Target, a jacalin-type lectin domain-containing protein from Saponaria officinalis: METTAQSTPRAQYIERYGPYGRQTKPTFDIILETTDRIKKVNLRTGSVVDGIGFDIIDQLGNNKTIWFGSNSGQQESVQIDTQAGEYITQISGLEGEFKGDNYERNVAQIWIHTNVSPVGYGPYGLARDCRDLKSFESPSGPIVGLFGASGNYLQSIGVSVRKDTA

Starting design, a 79-residue minibinder: MPPQYTEDDFRRVVDRIRRKFEADPDDGDDEVPVIFFFTDPDGDEVKFSATFDPEDDSDYDGAVEELVEQLEEWLRKQQ

A model of the two together, with the target as the first chain:
Amino acid sequence: METTAQSTPRAQYIERYGPYGRQTKPTFDIILETTDRIKKVNLRTGSVVDGIGFDIIDQLGNNKTIWFGSNSGQQESVQIDTQAGEYITQISGLEGEFKGDNYERNVAQIWIHTNVSPVGYGPYGLARDCRDLKSFESPSGPIVGLFGASGNYLQSIGVSVRKDTA
Amino acid sequence: MPPQYTEDDFRRVVDRIRRKFEADPDDGDDEVPVIFFFTDPDGDEVKFSATFDPEDDSDYDGAVEELVEQLEEWLRKQQ
């Protein structure tokens, strides 16, 4: 039996899930470099999710921070132990028509799931004063990108997941 | 199949919401929902959910009890 033959990983592709929330033209769409890792998720929350951001570290140890939404609400954060191999696998939560945004749809509650914590971190956002709440749960897999729309609140969020072909 | 959630997970989450609301209360009227998701061995989505009034100190324990009852009911169905 041949044990060392290695095909080229050309059969990988990215599958996108969502966005969950308001169905408008995306205002952000990022794909992480293959060696980038999200080491921290930063949030601002109240009745809904006001904003979400990420601290990203590259293979050389350089840090960058990205942010979507406003800085209103209560600060919360999730540390991802990338040195122990922890990575984000899934988002879940609630989205609905928020009174504070003229009943436009926003992400009202979000959970961040990892391979270390499949139960997830969260929920973030109370999902309070919202009409027509709908749940969402992205299929599990290594999250390598994020897209969606933001303004004064996080309007929608989706994930890009790396897949291998059959 | 072991469940992905325990009573301690439910209580930890509900208590965290309690502490966050107590630190920065809002003036909303609605109850707060909490939903836990997992995929059962057949690939079907399962959820446990509760709502509670964050201004009613007795509702937090009630929410945990509702989630535990749903977990226990699900476990009985797996036998």
């Amino acid at each position: 039996m041949e044990t060392t033959a290695q095909s080229t990983p050309r059969a990988q592709y990215i599958e996108r899930y969502g966005p969950y929330g308001r169905q408008t033209k995306p205002t952000f769409d990022i794909i992480l470099e293959t060696t980038d890792r999200i080491k921290k998720v930063n949030l601002r929350t109240g009745s809904v999710v006001d904003g979400i951001g990420f601290d990203i570290i590259d293979q050389l140890g350089n840090n960058k921070t990205i942010w979507f939404g406003s800085n209103s609400g209560q600060q919360e954060s999730v540390q991802i132990d990338t040195q122990a191999g922890e990575y984000i696998t899934q988002i879940s939560g609630l989205e609905g028509e928020f009174k504070g945004d003229n009943y436009e749809r926003n992400v009202a509650q979000i959970w961040i799931h990892t391979n270390v914590s499949p139960v997830g971190y969260g929920p973030y956002g109370l999902a309070r004063d919202c009409r027509d709440l709908k749940s969402f749960e992205s299929p599990s897999g290594p999250i390598v990108g994020l897209f969606g729309a933001s303004g004064n609140y996080l309007q929608s969020i989706g994930v890009s997941v790396r897949k291998d072909t059959a | 199949m072991p469940p992905q959630y325990t009573e301690d997970d439910f209580r930890r989450v509900v208590d965290r919401i309690r502490r966050k609301f107590e630190a920065d209360p809002d003036d909303g009227d609605d109850e707060v929902p909490v939903i836990f998701f997992f995929t059962d061995p057949d690939g079907d989505e399962v959820k446990f959910s509760a709502t509670f009034d964050p201004e009613d100190d007795s509702d937090y324990d009630g929410a945990v009890e509702e989630l535990v009852e749903q977990l226990e009911e699900w476990l009985r169905k797996q036998q």

The site spanned several target strands and adjoining loops. The binder's first helix lay against target W111 and P123 and formed salt bridges to E76. An acidic binder loop met target S47, R128 and D129, and the binder's first strand ran past target L94 toward S135 and E137.

All structures and all gains or losses in binding described here were computed, and none was checked by experiment. Each step changed the best design so far, called the template, and was compared with it.

## Step 1: D26Q, F36A, E45D

Together, D26Q, F36A and E45D were predicted to be very damaging. In the template, binder D26 had bonded to target S47 and R128, binder F36 had rested on target W111, and binder E45 had sat near the like-charged target E137. The variant could not be placed reliably, so the loss could not be traced to any one contact. The starting design remained the template.

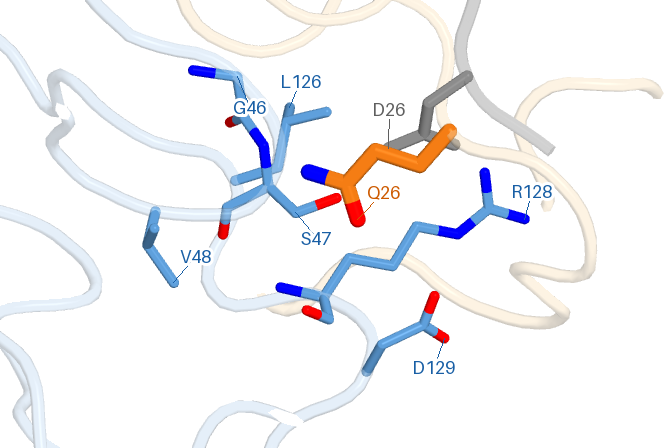
D26Q laid onto the template's pose near target S47 and R128, with the old side chain gray, the new one orange and target residues blue. In every panel, a dashed line is a polar contact in that particular model; a bond that most other predictions lack is treated as absent in the text.

## Step 2: D26N, F37L, S49E

With D26N, F37L and S49E, computed binding went up sharply. Binder N26 gave up the aspartate's bonds to target S47 and R128, while neighbouring binder D27 gained hydrogen bonds to S47. On the first strand, L37 lay against target F136 and E137, where phenylalanine had met S92, S135 and E137. Binder position 49 made no lasting contact before or after. A better fit for leucine or a rearranged loop may explain the gain, but no change was isolated. All three were carried forward.

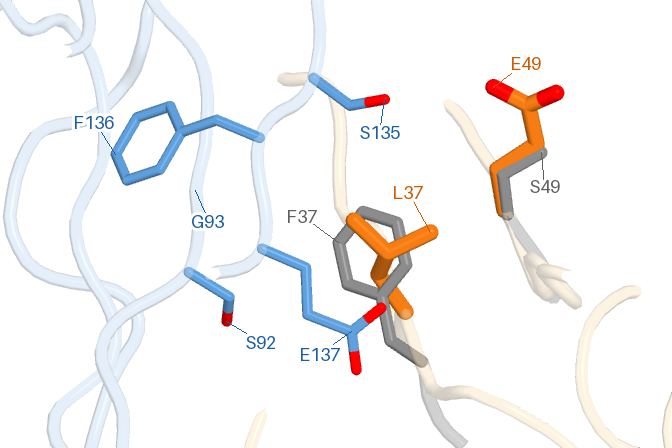
F37L and S49E, with target S92, S135, F136 and E137.

## Step 3: F21Y, D30I, I35Y

The changes F21Y, D30I and I35Y were expected to reduce affinity greatly and were dropped. Binder F21 had grazed target R128, binder D30 had hydrogen-bonded to R128 and D129, and binder I35 had leaned on target L94. Tyrosine may be too bulky at position 35, though the variant gave no dependable pose in which to check this.

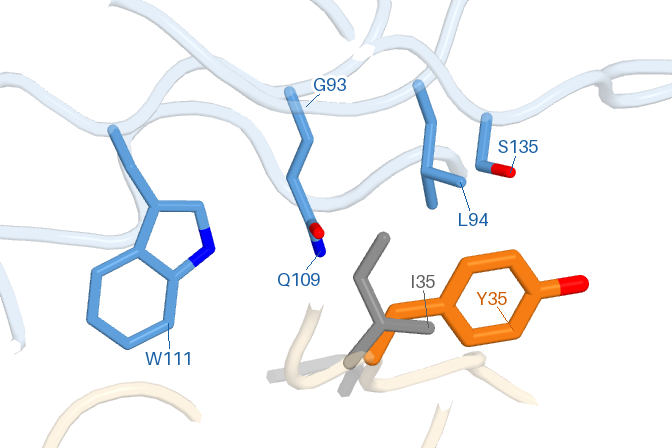
I35Y beside target L94, Q109 and W111.

## Step 4: Y5L, T39D

Pairing Y5L with T39D was predicted to destabilize the complex severely. Binder Y5, in the opening loop, had touched target V119, and binder T39, on the first strand, had hydrogen-bonded to target E137. Aspartate there would put a negative charge beside that glutamate, a plausible cost, but the new binding mode was uncertain. The template was kept.

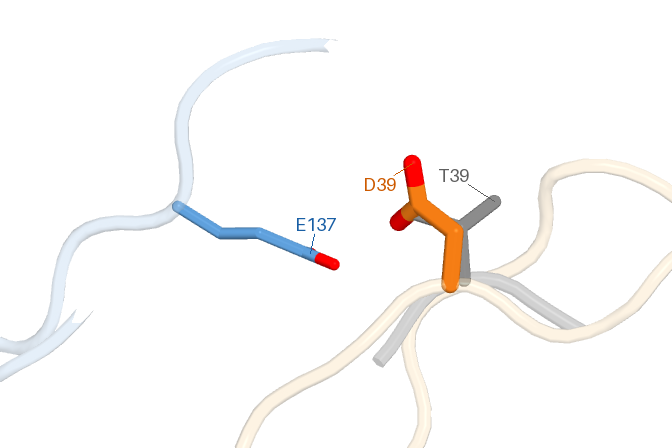
T39D laid onto the template's pose beside target E137.

## Step 5: R16P, L71Q

Computed binding fell steeply with R16P and L71Q, and neither was retained. Binder R16 had formed a salt bridge to target E76 and hydrogen bonds to the backbone of G122 and P123. Proline cannot supply these and tends to break helices. Binder L71, on the second helix, lay outside the interface, although a polar replacement could disturb the fold. No convincing complex emerged.

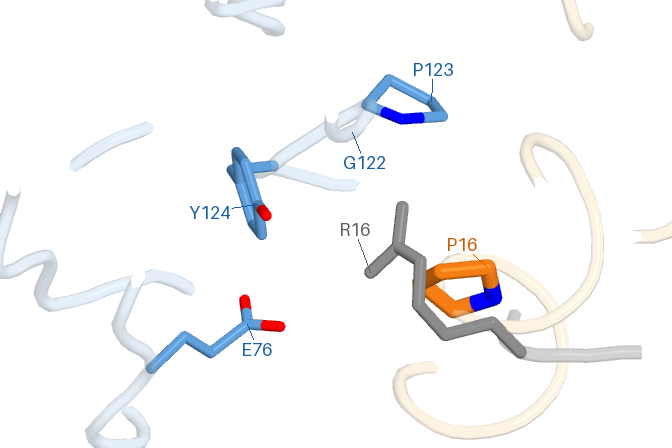
R16P overlaid on the template's pose, with target E76, G122 and P123.

## Step 6: D29Y, F38R

D29Y and F38R were jointly predicted to be highly damaging. Binder Y29 lay against target R128 but lacked the backbone hydrogen bonds that D29 had made to target R128 and D129. Binder R38 only brushed target H113 and E137, with no salt bridge. The binder also shifted, and its D27 lost contact with target G46, suggesting a less secure loop. The template stood.

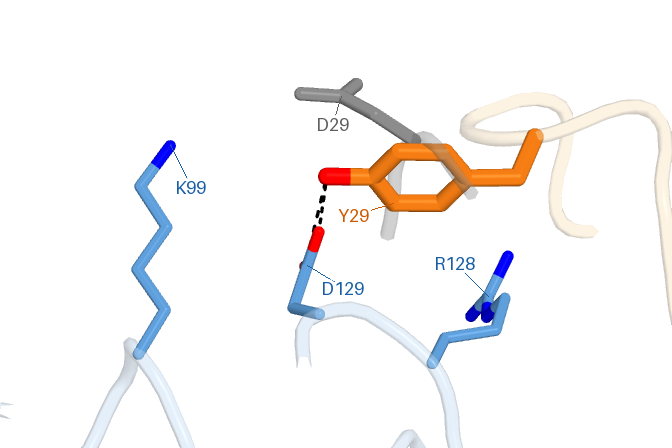
D29Y near target K99, R128 and D129.

## Step 7: D30Q, P33I, L37I

The combination of D30Q, P33I and L37I was expected to reduce affinity by a wide margin and was set aside. Binder P33 had nestled against target L94 and A127, with a backbone hydrogen bond to Q109. On either side, binder D30 had held target R128 and D129, and binder L37 had met target F136 and E137. Losing proline's rigidity may have mattered, but the variant's placement was unresolved.

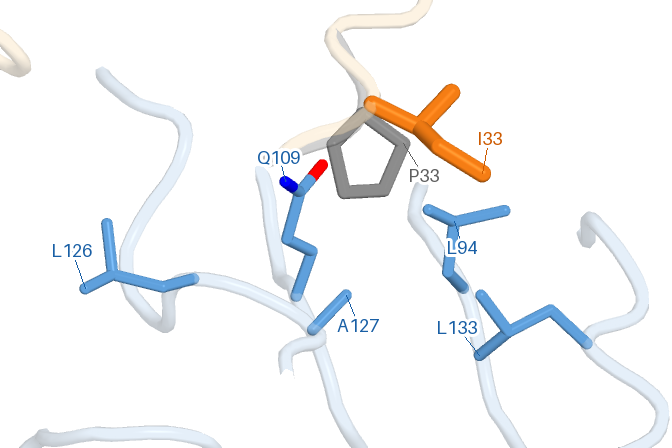
P33I laid onto the template's pose among target L94, Q109 and A127.

## Step 8: D27L, F38G

D27L with F38G was predicted to destabilize the complex strongly. Leucine could not reproduce the side-chain hydrogen bonds from binder D27 to target S47, and glycine removed a large side chain from the binder's first strand. Either could have contributed, and no trustworthy pose was available to tell them apart. Both changes were discarded.

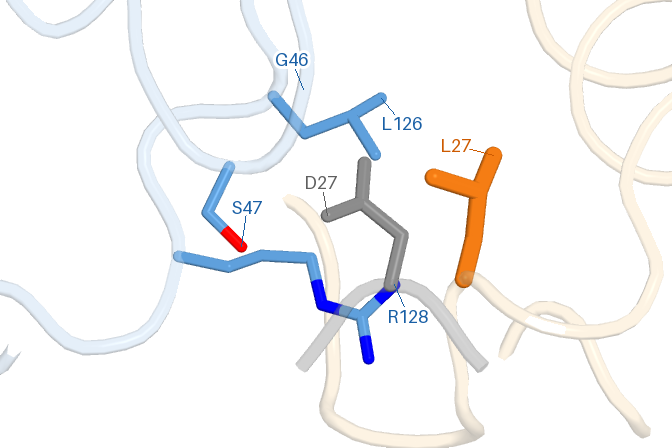
D27L with target G46, S47 and R128.

## Step 9: F38L

On its own, F38L sent computed binding far down, leaving the template as it was. Binder F38 had only skimmed target E137, yet the leucine variant had no well-defined position on the target. The contacts do not explain this. The ring may support the binder's own fold, which would also fit the losses in the steps containing F38R and F38G.

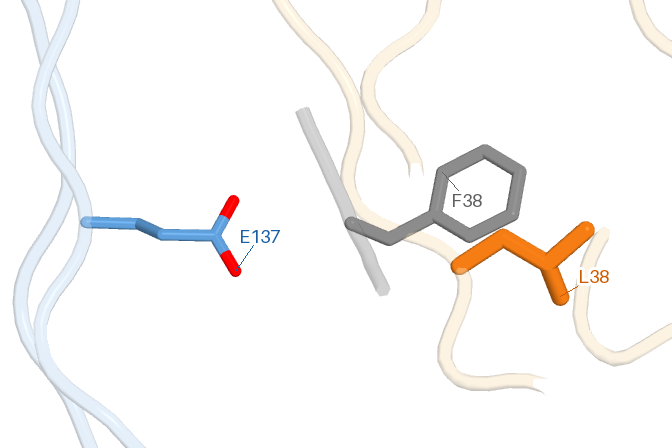
F38L near target E137.

## Step 10: D30P, I35V

D30P and I35V together were expected to enhance affinity. Binder P30 gave up hydrogen bonds to target R128 and D129, but the change also removed a negative charge close to D129. The smaller binder V35 still touched target L94. Elsewhere, binder R16, F21 and D24 gained contacts with target Y124, R128 and S47, respectively, while R16 let go of target G122. Less repulsion or a stiffer loop may have helped, although the valine's share is unknown. This variant became the template.

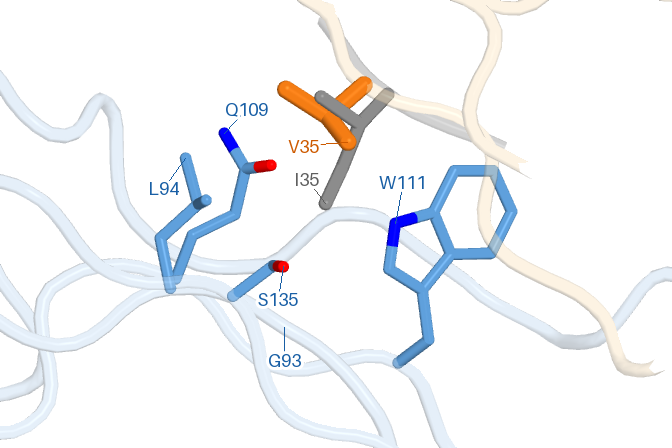
I35V beside target G93, L94 and W111.

## Step 11: V13N, D24V, V32I

The set V13N, D24V and V32I was predicted to be severely damaging and was not kept. Binder V13 had sat against target W111 and P123, a nonpolar patch that should suit asparagine poorly. Valine could not replace binder D24's hydrogen bond to target S47 or its salt bridge to R128. V32I was a chemically milder change, also next to target R128. With the pose in doubt, these explanations remained inferences.

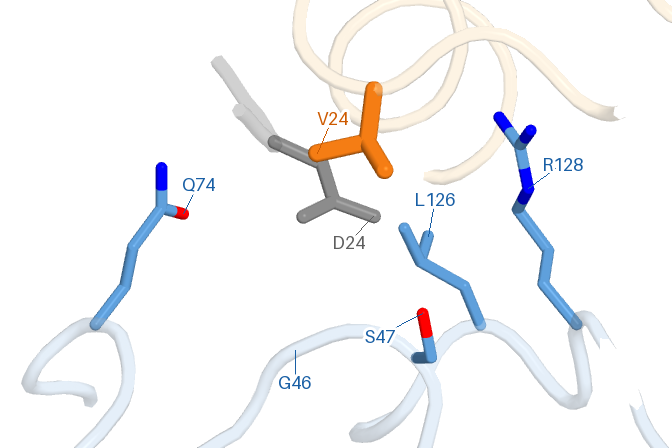
D24V with target S47, L126 and R128.

## Step 12: A63V

The single change A63V was predicted to be advantageous and was carried forward. Neither alanine nor valine at this second-helix position made steady contact with the target. Nevertheless, binder A23, D24 and N26 gained contacts with target Q74, G46 and R128, respectively. The effect was presumably indirect, perhaps through internal packing that adjusted how the first helix and loop met the site.

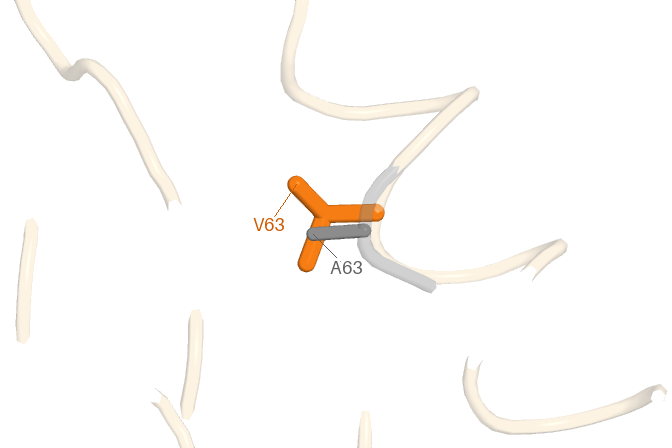
A63V, with no target residue close enough to be drawn.

## Step 13: V32S, F36L, K47A

Computed binding dropped sharply after V32S, F36L and K47A, so the template was unchanged. Binder V32 had lain against target L126 and R128, binder F36 had covered target W111, and binder K47 had hydrogen-bonded to target S135. Each replacement was smaller, which probably thinned the contact along the binder's strands, though no reliable complex was obtained.

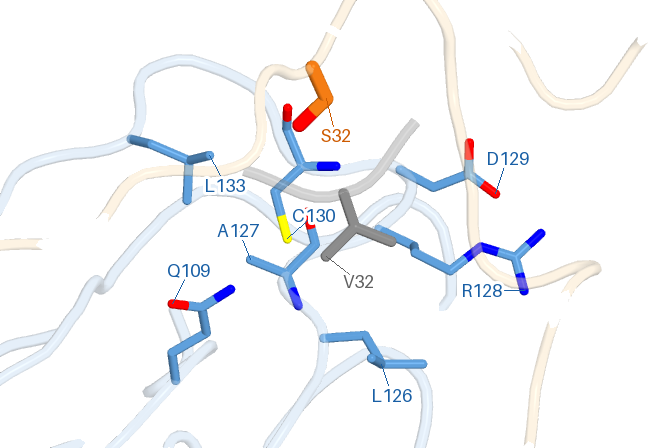
V32S overlaid on the template's pose near target L126, A127 and R128.

## Step 14: V13F, R16L, E45R

V13F, R16L and E45R were predicted to destabilize the complex greatly and were rejected. Leucine at binder position 16 could not keep the salt bridge to target E76, and phenylalanine at 13 may have crowded target W111 and P123. E45R could in principle turn repulsion from target E137 into attraction, but the binder found no clear pose, and any benefit was hidden.

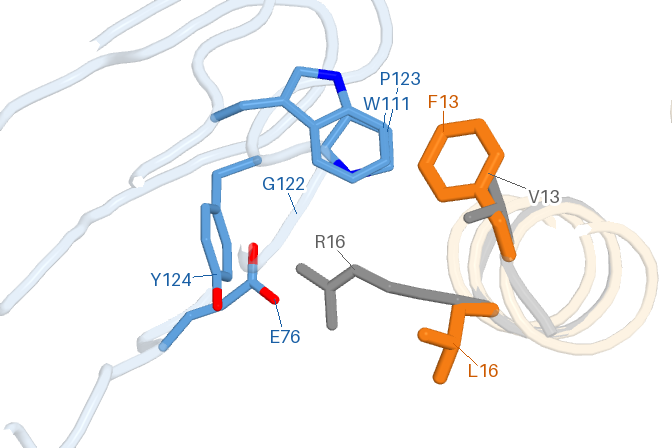
R16L and V13F laid onto the template's pose, with target E76, W111 and P123.

## Step 15: K20L, P33G, F36M

K20L, P33G and F36M were expected to reduce affinity. Binder L20 touched target L126 in place of lysine's bonds to Q74 and E76. Binder G33 kept the hydrogen bond to target Q109 and added one to the L126 backbone, but lost proline's contact with L94 and A127. Binder M36 still reached target W111. The new contacts apparently did not repay the lost salt bridge and packing, and the template stayed.

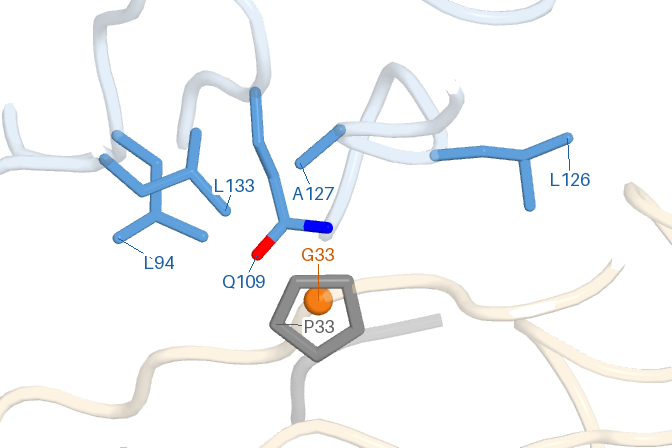
P33G among target L94, Q109, L126 and A127.

## Step 16: P33I, E45Q

With P33I and E45Q, computed binding went down steeply, and neither was adopted. Glutamine removed the binder's like charge near target E137, which would not be expected to hurt. Suspicion therefore fell on losing binder P33's fit against target L94 and A127, consistent with steps 7 and 15. That change was not isolated, however, and the pose was uncertain.

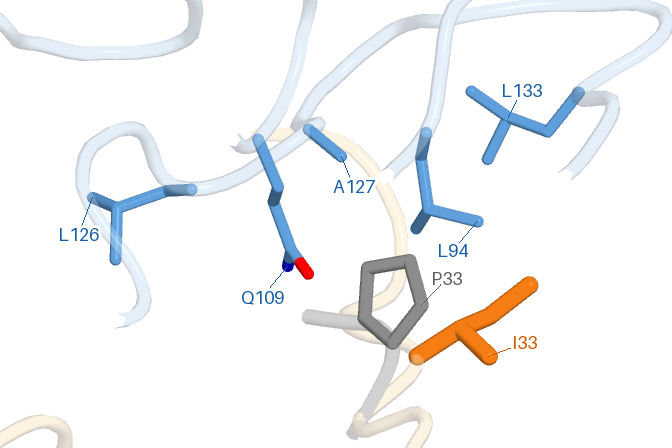
P33I overlaid on the template's pose beside target L94, A127 and L133.

## Step 17: G28N, L37R, F38Y

The changes G28N, L37R and F38Y were predicted to be strongly damaging and were left out. Binder R37 gained a salt bridge to target E137 and a hydrogen bond to S135, and binder Y38 reached target P118 and V119. However, binder N28 lost glycine's backbone hydrogen bond to target R128, and binder K20 exchanged its bond to target Q74 for bonds to T45. Attractive contacts along the strand may have come at the expense of the helix and loop.

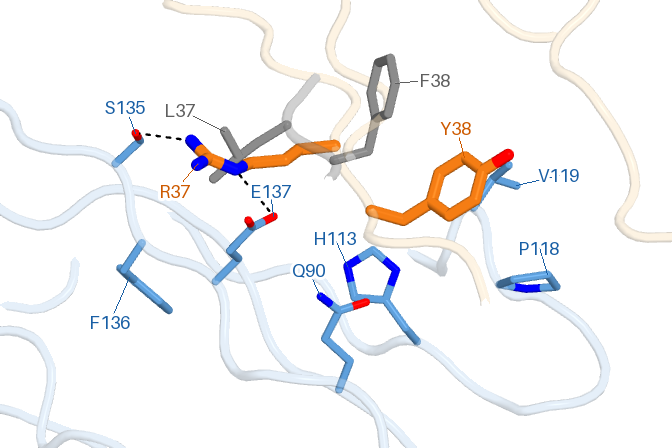
L37R and F38Y with target P118, V119, S135 and E137.

## Step 18: K20R, D29E

K20R plus D29E was expected to reduce affinity greatly, and the template was retained. Binder K20 had bonded to target Q74 and E76, and the backbone of binder D29 to target R128 and D129. Both changes preserved charge while lengthening the side chain, so geometry may matter at one or both positions. The variant's placement was too uncertain to say which.

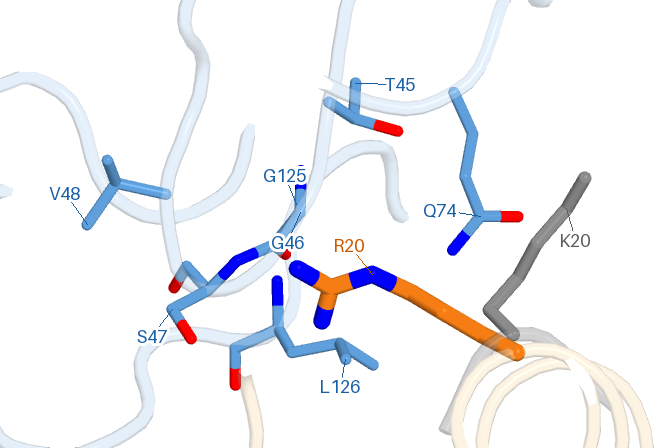
K20R laid onto the template's pose near target T45, Q74 and L126.

## The final design and what the target favors

The best design overall came from step 12: MPPQYTEDDFRRVVDRIRRKFEADPNDGDPEVPVVFLFTDPDGDEVKFEATFDPEDDSDYDGVVEELVEQLEEWLRKQQ

It carried D26N, D30P, I35V, F37L, S49E and A63V. Its interface was modelled with confidence, and its computed binding was far above that of the start.

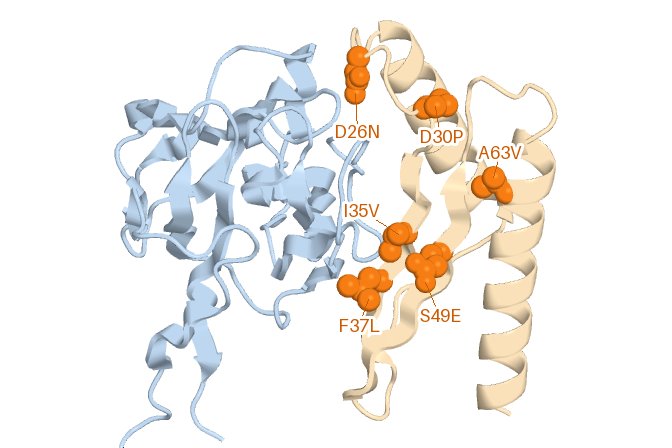
The whole final complex, with the target pale blue, the binder pale orange and side chains that differ from the start as orange spheres.

On the binder's first helix, the predictions favored compact nonpolar residues, V13 and I17, at the target's W111 and P123 patch, with positive R16 and K20 facing target E76. In the binder loop, they favored acidic D24 and polar N26 toward target S47 and R128, backbone hydrogen bonds from binder G28 and D29, and an uncharged proline at position 30.

Along the first strand, the favored design placed hydrophobic V32, P33 and V35 over the target's L126, A127 and L94 surface, aromatic F36 on target W111, and L37 against target F136. Binder T39 and K47 supplied hydrogen bonds to target E137 and S135. Single changes supported phenylalanine over leucine at 38 and valine over alanine at 63, despite little or no target contact. The other preferences rested on grouped changes or modelled contacts and were less certain.

The predictions disfavored variants that replaced binder P33 or F38, removed the salt bridges to target E76, or put polar side chains on the nonpolar patches. Neither conserving charge nor adding a salt bridge was enough to protect computed binding.